# Minibinder design review: a Bacteroidota DUF2480 protein

The target was a DUF2480 family protein from a Bacteroidota bacterium, possibly a single domain of it.

Target sequence: MEEEKIINRVAQSGIVSIDLEDLVPYRDSKSVDIAEQLFQGLILKEADFRAWIKESDWLAYKDCDVAIHCSVDAVVPTWAYMLVASALQDYTSSVYFCSPAQLNAMVVERELSVIRPEDYLDKRVVIKGCGNRAISNHAYILLTSKLVPVVKSLMFGEPCSTVPVYKQRK

The site consisted mainly of two loop segments, with a helical residue near the end of each. The binder was a helical minibinder of 85 residues.

Starting binder: QELSEEEAEEIVEEFLEALAEYFGYSPDEIEELLSRDEEDREEFAEIEEAMEEAARASSPEEYIRQMRKLIRKIFERIERRLASQ

Predicted complex (target, then binder):
């Protein structure tokens, strides 16, 4: 074993690698649009809405990321959104008030909220860039924002082929 | 397809019932909260303007959009009246 190989082992042992594909698992995206339940496209009627809740196939949302929204500019009472969230409770916990276009950002925020920056204090961190699945730029930005205050350095890519993003000035 | 006066009255009744359900009041109480008040001249004028815009709608889609705006102003009026009690 050469000294360069030993040095690489020490450098690699001091590097923490983060793969966003592990932190943000793939789930199907679905949405519930309250606009479809508006009486004459205008207003919700509580009895009709509760019947729709009871008759709907919520099992179809199992293990999905779900956006609840209203695609038209109508007044929707807060309890209607709460009823949908309650109906989804046994099938998925990944439920958000947002448009379908915003859903990925909401999911990323929640999944990365479990990251404890203090676990990376003074670490040399590499965020992996390549994978089998596209990860949104928001996930990379958010993870960078969480880690830069506490890490010794932050890099993008692979341990032997990285792009420097941040290095502590001291 | 023009609505009969009876059909139009039924639609209005259904709106009042939906408003009543939303706020937890009777339809009569909702009608009282919607009644004109001299102190609400600007708000009432905005409601009247929204009603006129809906009446002038050139398509079913435009009518529905204008009706949604009217309904929002009605909700805002009821909420304001309840908060001032």
């Amino acid at each position: 074993m050469e000294e360069e190989k030993i040095i690489n082992r020490v450098a690699q042992s001091g590097i923490v690698s983060i793969d966003l594909e592990d932190l943000v698992p793939y789930r199907d995206s679905k949405s519930v649009d309250i606009a479809e339940q508006l009486f004459q496209g205008l207003i919700l009627k509580e009895a009709d809405f509760r019947a729709w809740i009871k008759e709907s196939d919520w099992l179809a949302y199992k293990d999905c990321d779900v956006a609840i929204h209203c695609s038209v500019d109508a007044v929707v009472p807060t309890w209607a959104y709460m009823l949908v969230a309650s109906a989804l409770q046994d099938y998925t916990s990944s439920v958000y008030f947002c448009s379908p276009a915003q859903l990925n950002a909401m999911v990323v925020e929640r999944e990365l909220s479990v990251i404890r920056p203090e676990d990376y204090l003074d670490k040399r961190v590499v965020i992996k860039g390549c994978g089998n699945r596209a990860i949104s730029n928001h996930a990379y930005i958010l993870l960078t924002s969480k880690l830069v205050p506490v890490v010794k350095s932050l890099m993008f890519g692979e341990p032997c082929s990285t792009v420097p993003v941040y290095k502590q000035r001291k | 397809q023009e609505l009969s006066e009876e059909e139009a009255e039924e639609i209005v009744e259904e709106f009042l019932e939906a408003l009543a359900e939303y706020f937890g009041y009777s339809p009569d109480e909702i009608e009282e909260l919607l009644s004109r008040d001299e102190e609400d001249r600007e708000e009432f004028a905005e409601i009247e303007e929204a009603m006129e815009e809906a009446a002038r709608a050139s398509s079913p889609e435009e009518y529905i959009r204008q009706m949604r705006k009217l309904i929002r102003k009605i909700f805002e009026r009821i909420e304001r009246r309840l908060a001032s009690q």

One target loop ran from Phe39 to Lys45, with hydrophobic Leu42 and Ile43 in the middle and helical Glu46 just beyond. The other ran from Val72 to Pro77, included acidic Asp73, and led toward helical Trp79. The binder faced them with helices 1 and 4.

All structures and binding effects here were computed, and none was measured. Each candidate was made from and compared with the template, the best design up to that point. Replaced positions always belong to the binder.

## E14L, R68P and I71A

Owing to these replacements, the complex was predicted to weaken severely, and it had no reliable pose. Glu14 had formed a salt bridge with target Lys45, Arg68 had reached both target loops, and Ile71 had rested on target Leu42. Proline can also disrupt a helix, but the loss could not be assigned to one change.

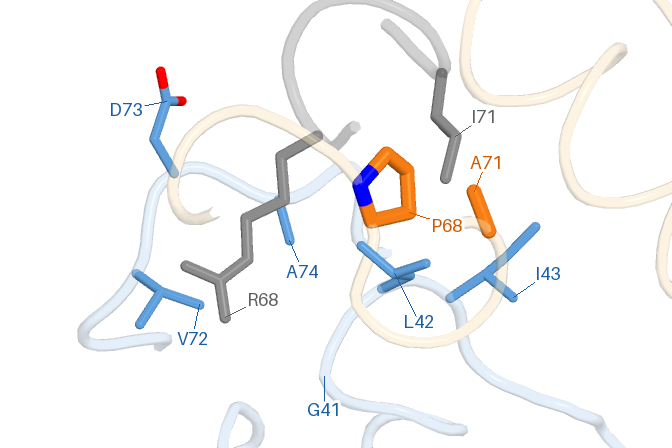
R68P and I71A laid onto the template's pose near target Leu42 and Asp73, with old side chains gray, new ones orange and target residues blue. Each close-up shows one of several predicted models, with close polar atoms joined by dashes; the description keeps to bonds found in a majority of the models.

## E21R, M67R and I71K

Once these were made, the predicted interaction was badly undermined, leaving no dependable placement. Met67 and Ile71 had both covered target Leu42, so charges there plausibly spoiled a nonpolar patch. Replacing Glu21 also removed the side chain that hydrogen-bonded to the backbone of target Glu46.

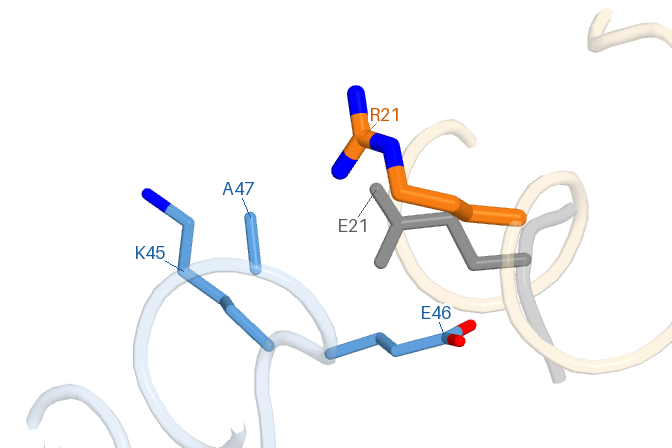
E21R laid onto the template's pose beside target Lys45, Glu46 and Ala47.

## F75E

The F75E variant was predicted to associate far less readily than the template and could not be placed with confidence. Phe75 had lain against target Ile43 and Val75. A carboxylate beside these hydrocarbon side chains would probably shed water without gaining a polar partner.

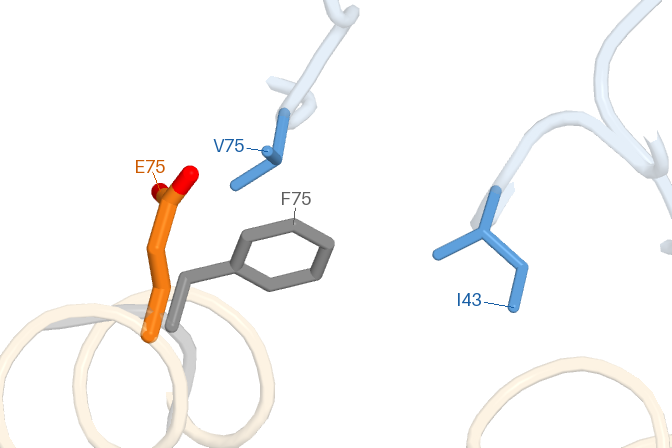
F75E beside target Ile43 and Val75.

## E14L, A18V and R68Q

This set made the binder's modelled binding worse, with an uncertain pose. Ala18 had sat against target Ile43, where valine might crowd. Glutamine is shorter than Arg68, which had hydrogen-bonded to the target's Gly41 backbone, and Leu14 could not pair with target Lys45. Any of these might have contributed.

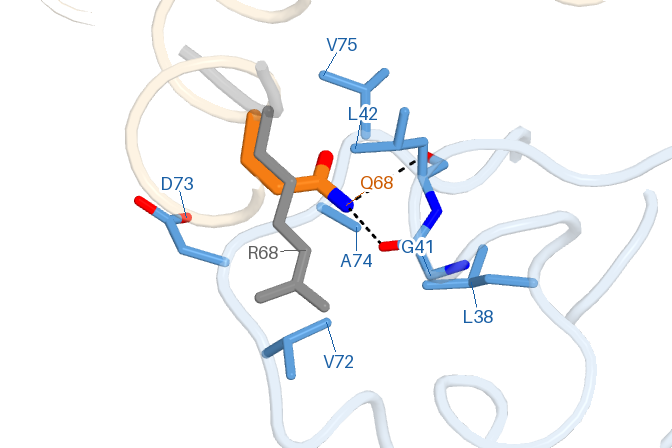
R68Q near target Gly41, Val72, Asp73 and Ala74.

## I11F, F15L and R72L

Here the replacements lowered predicted binding, and no trustworthy pose emerged. Ile11 had lacked a steady contact, while Phe15 had covered target Leu42 and Ile43. Arg72 had made a salt bridge with target Asp73 and a hydrogen bond to the Ala74 backbone. Leucine can make neither, a plausible but untested cause.

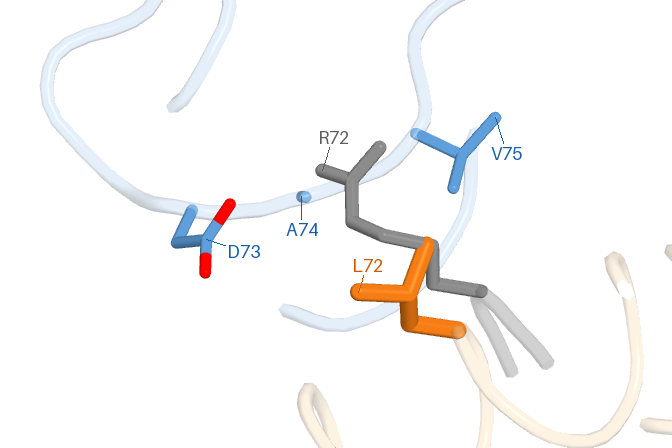
R72L beside target Asp73, Ala74 and Val75.

## L19R, Y22L and M67S

With these changes, the computed complex weakened sharply and its arrangement was unresolved. Leu19 had grazed target Ile43, Tyr22 had leaned on Pro77, and Met67 had met Leu42. Adding a charge while shrinking two side chains probably left this hydrophobic surface poorly matched.

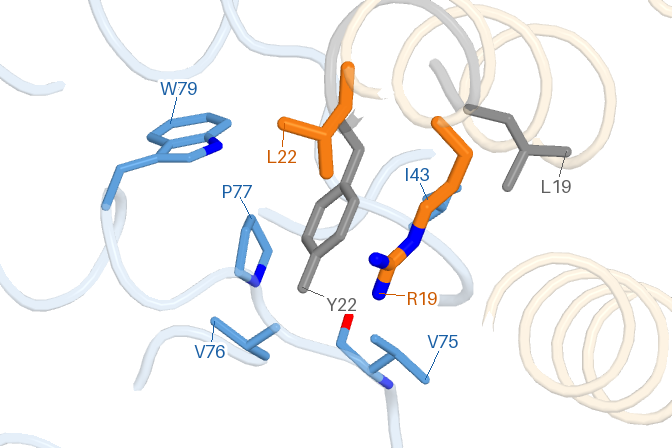
Y22L and L19R laid onto the template's pose near target Ile43, Pro77 and Trp79.

## I11T

After I11T, the predicted interaction was about the same as the template's. Ile11 had no steady partner, and the smaller, polar threonine only brushed target Gln40, so apparently little was lost or gained. The starting design remained the template.

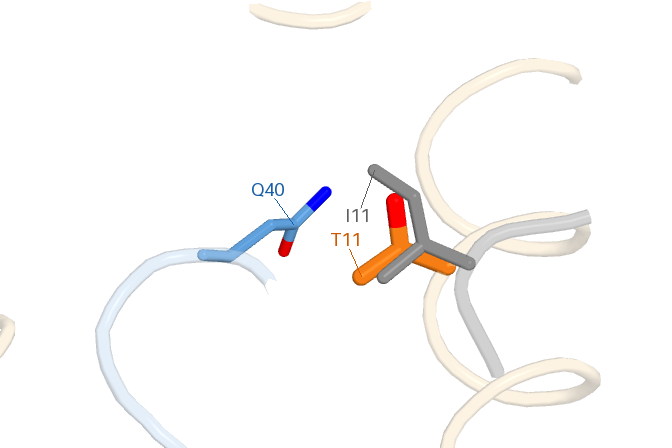
I11T beside target Gln40.

## E14H, F15I and I64L

This candidate was predicted to associate more readily and became the template. His14 kept the contact with target Phe39 and exchanged the Lys45 salt bridge for a hydrogen bond. Ile15 retained target Ile43 but gave up Leu42, while Leu64 settled onto Leu42, which Ile64 had only skimmed.

Nearby, binder Arg68 gained contact with Leu42 and Ile71 with Ile43, while Phe75 left Ile43. A better fit around that hydrophobic pair may explain the gain, though no replacement was isolated.

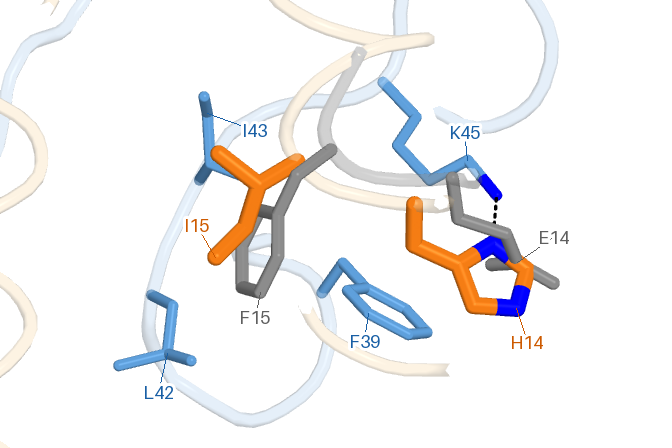
E14H and F15I among target Phe39, Leu42, Ile43 and Lys45.

## R68Y

R68Y left the binder predicted to bind far worse, without a credible pose. Arg68 had donated a hydrogen bond to the target's Gly41 backbone while lying along Leu42, Val72, Asp73 and Ala74. A rigid aromatic ring probably could not follow that flexible side chain's path between the loops.

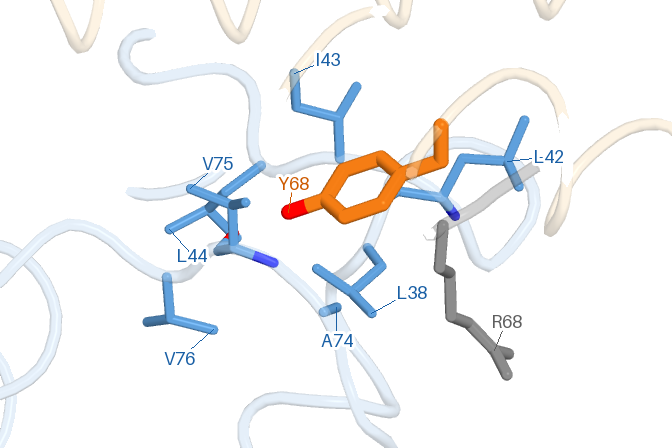
R68Y laid onto the template's pose near target Leu42, Ala74 and Val75.

## E21Y, L64H and R72F

Together these lowered computed binding greatly, and the binder's position became uncertain. They put a polar ring against target Leu42 and removed both the glutamate that bonded to the Glu46 backbone and the arginine paired with Asp73. Their individual costs could not be separated.

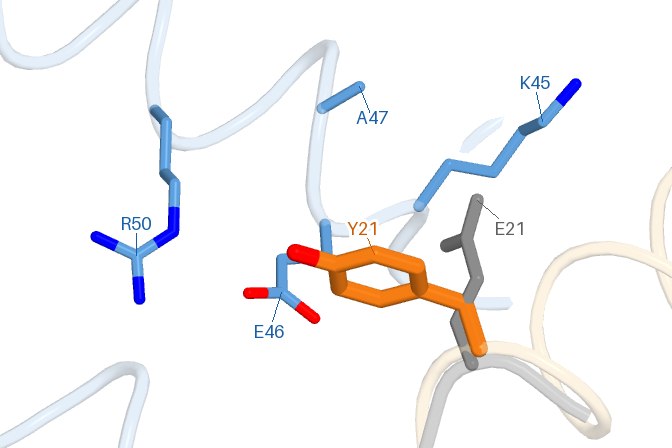
E21Y laid onto the template's pose near target Lys45, Glu46 and Arg50.

## M67Y

Owing to M67Y, the modelled complex weakened. Tyrosine contacted target Leu42 just as methionine had, so the contacts did not explain the loss. Methionine's flexibility may have suited the space better.

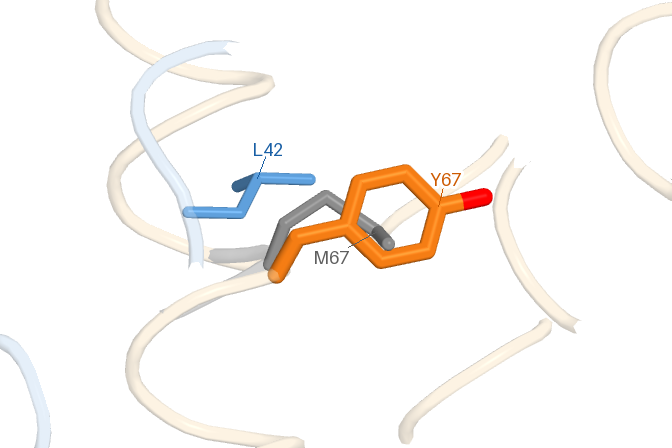
M67Y beside target Leu42.

## L64F

With L64F in place, the predicted interaction was roughly preserved. Phenylalanine kept the contact with target Leu42, while binder Glu21 gained packing against target Glu46 and Phe75 returned to Ile43. Position 64 seemed to have room for a ring without benefiting from it, and the template kept leucine.

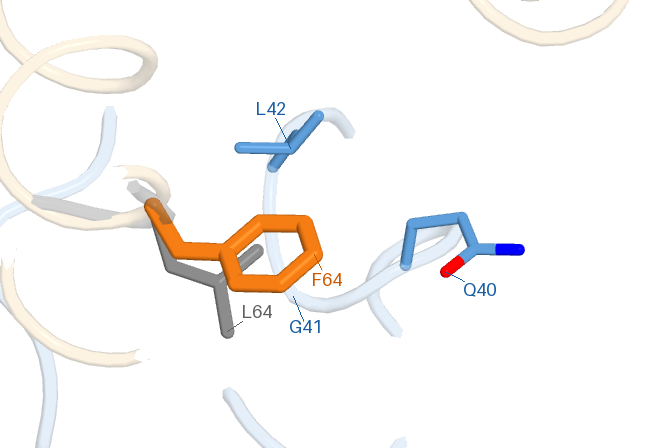
L64F near target Gln40, Gly41 and Leu42.

## L64I, I71V and R72A

This variant was expected to associate less readily than the template. Ile64 and Val71 only grazed target Leu42, and Val71 also loosened from Ile43. Ala72 lost the bonds to target Asp73 and Ala74 and scarcely reached Val75. Binder Phe75 regained Ile43, which apparently did not offset the combined retreat.

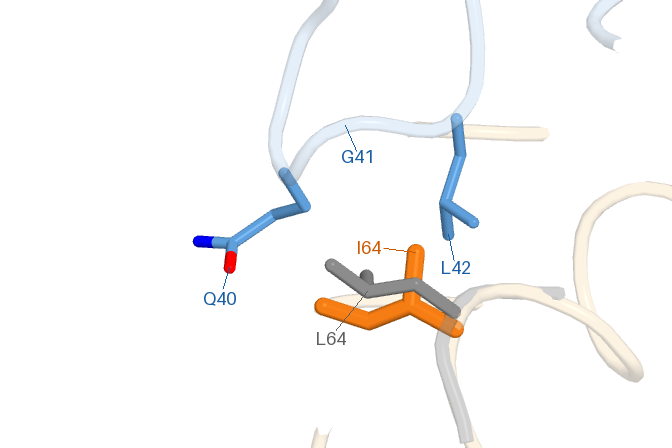
L64I near target Gln40, Gly41 and Leu42.

## I11L

I11L improved the binder's predicted binding, and this candidate became the template. Ile11 had by then lightly touched target Gln40 and Leu42, whereas leucine sat firmly against Leu42. Branching farther from the backbone probably put its bulk within reach. Further along helix 1, Tyr22 gained contacts with target Leu44 and Val76, suggesting a small adjustment of the whole helix.

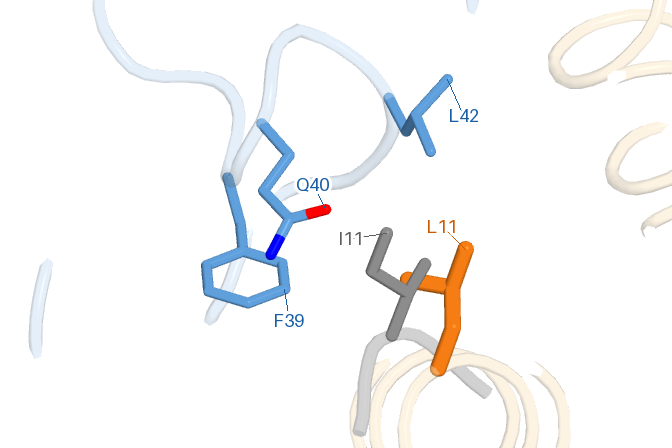
I11L near target Phe39, Gln40 and Leu42.

## E10R, E21D and S35L

Here predicted binding held about steady, and the template was retained. Positions 10 and 35 had no stable target contact before or after. Asp21 lost the hydrogen bond to the backbone of target Glu46 but still lay against that residue, close to its like charge. The bond therefore appeared dispensable in this combination.

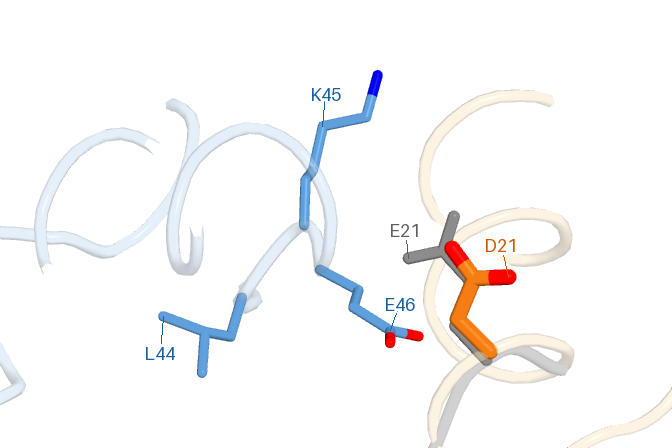
E21D beside target Leu44, Lys45 and Glu46.

## The resulting design

The best design carried I11L, E14H, F15I and I64L. It was predicted to bind far better than the start, with a confidently modelled interface.

Final binder: QELSEEEAEELVEHILEALAEYFGYSPDEIEELLSRDEEDREEFAEIEEAMEEAARASSPEEYLRQMRKLIRKIFERIERRLASQ

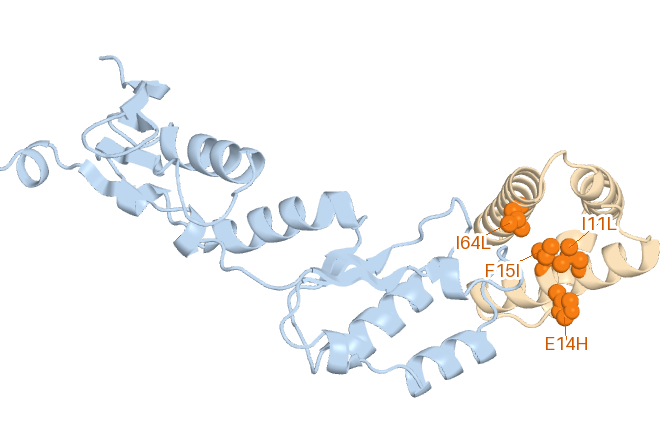
The whole final complex, with the target pale blue, the binder pale orange and side chains differing from the start as orange spheres.

## What this target wants from a binder

The predictions favored nonpolar cover for the target's central hydrophobic pair. Binder Leu11, Leu64, Met67 and Ile71 surrounded Leu42, while Ala18, Leu19 and Tyr22 met Ile43. Shape mattered too: leucine outperformed isoleucine at 11, methionine outperformed tyrosine at 67, and position 64 accepted leucine or phenylalanine.

At the second loop, they favored Arg68 bridging to the target's Gly41 backbone and hydrophobic Phe75 against target Val75, both supported by single replacements. Arg72 paired with target Asp73, and Tyr22 spanned both loops, hydrogen-bonding to the backbones of Leu44 and Val75. Both looked worth keeping, although each was changed only in combination. At the polar edge, His14 offered a hydrogen bond to target Lys45, and position 21 tolerated either acidic residue.

The predictions argued most directly against tyrosine at 67 or 68 and glutamate at 75. Less certainly, they discouraged proline in helix 4, charged or undersized side chains around target Leu42, and loss of the positive partner for Asp73.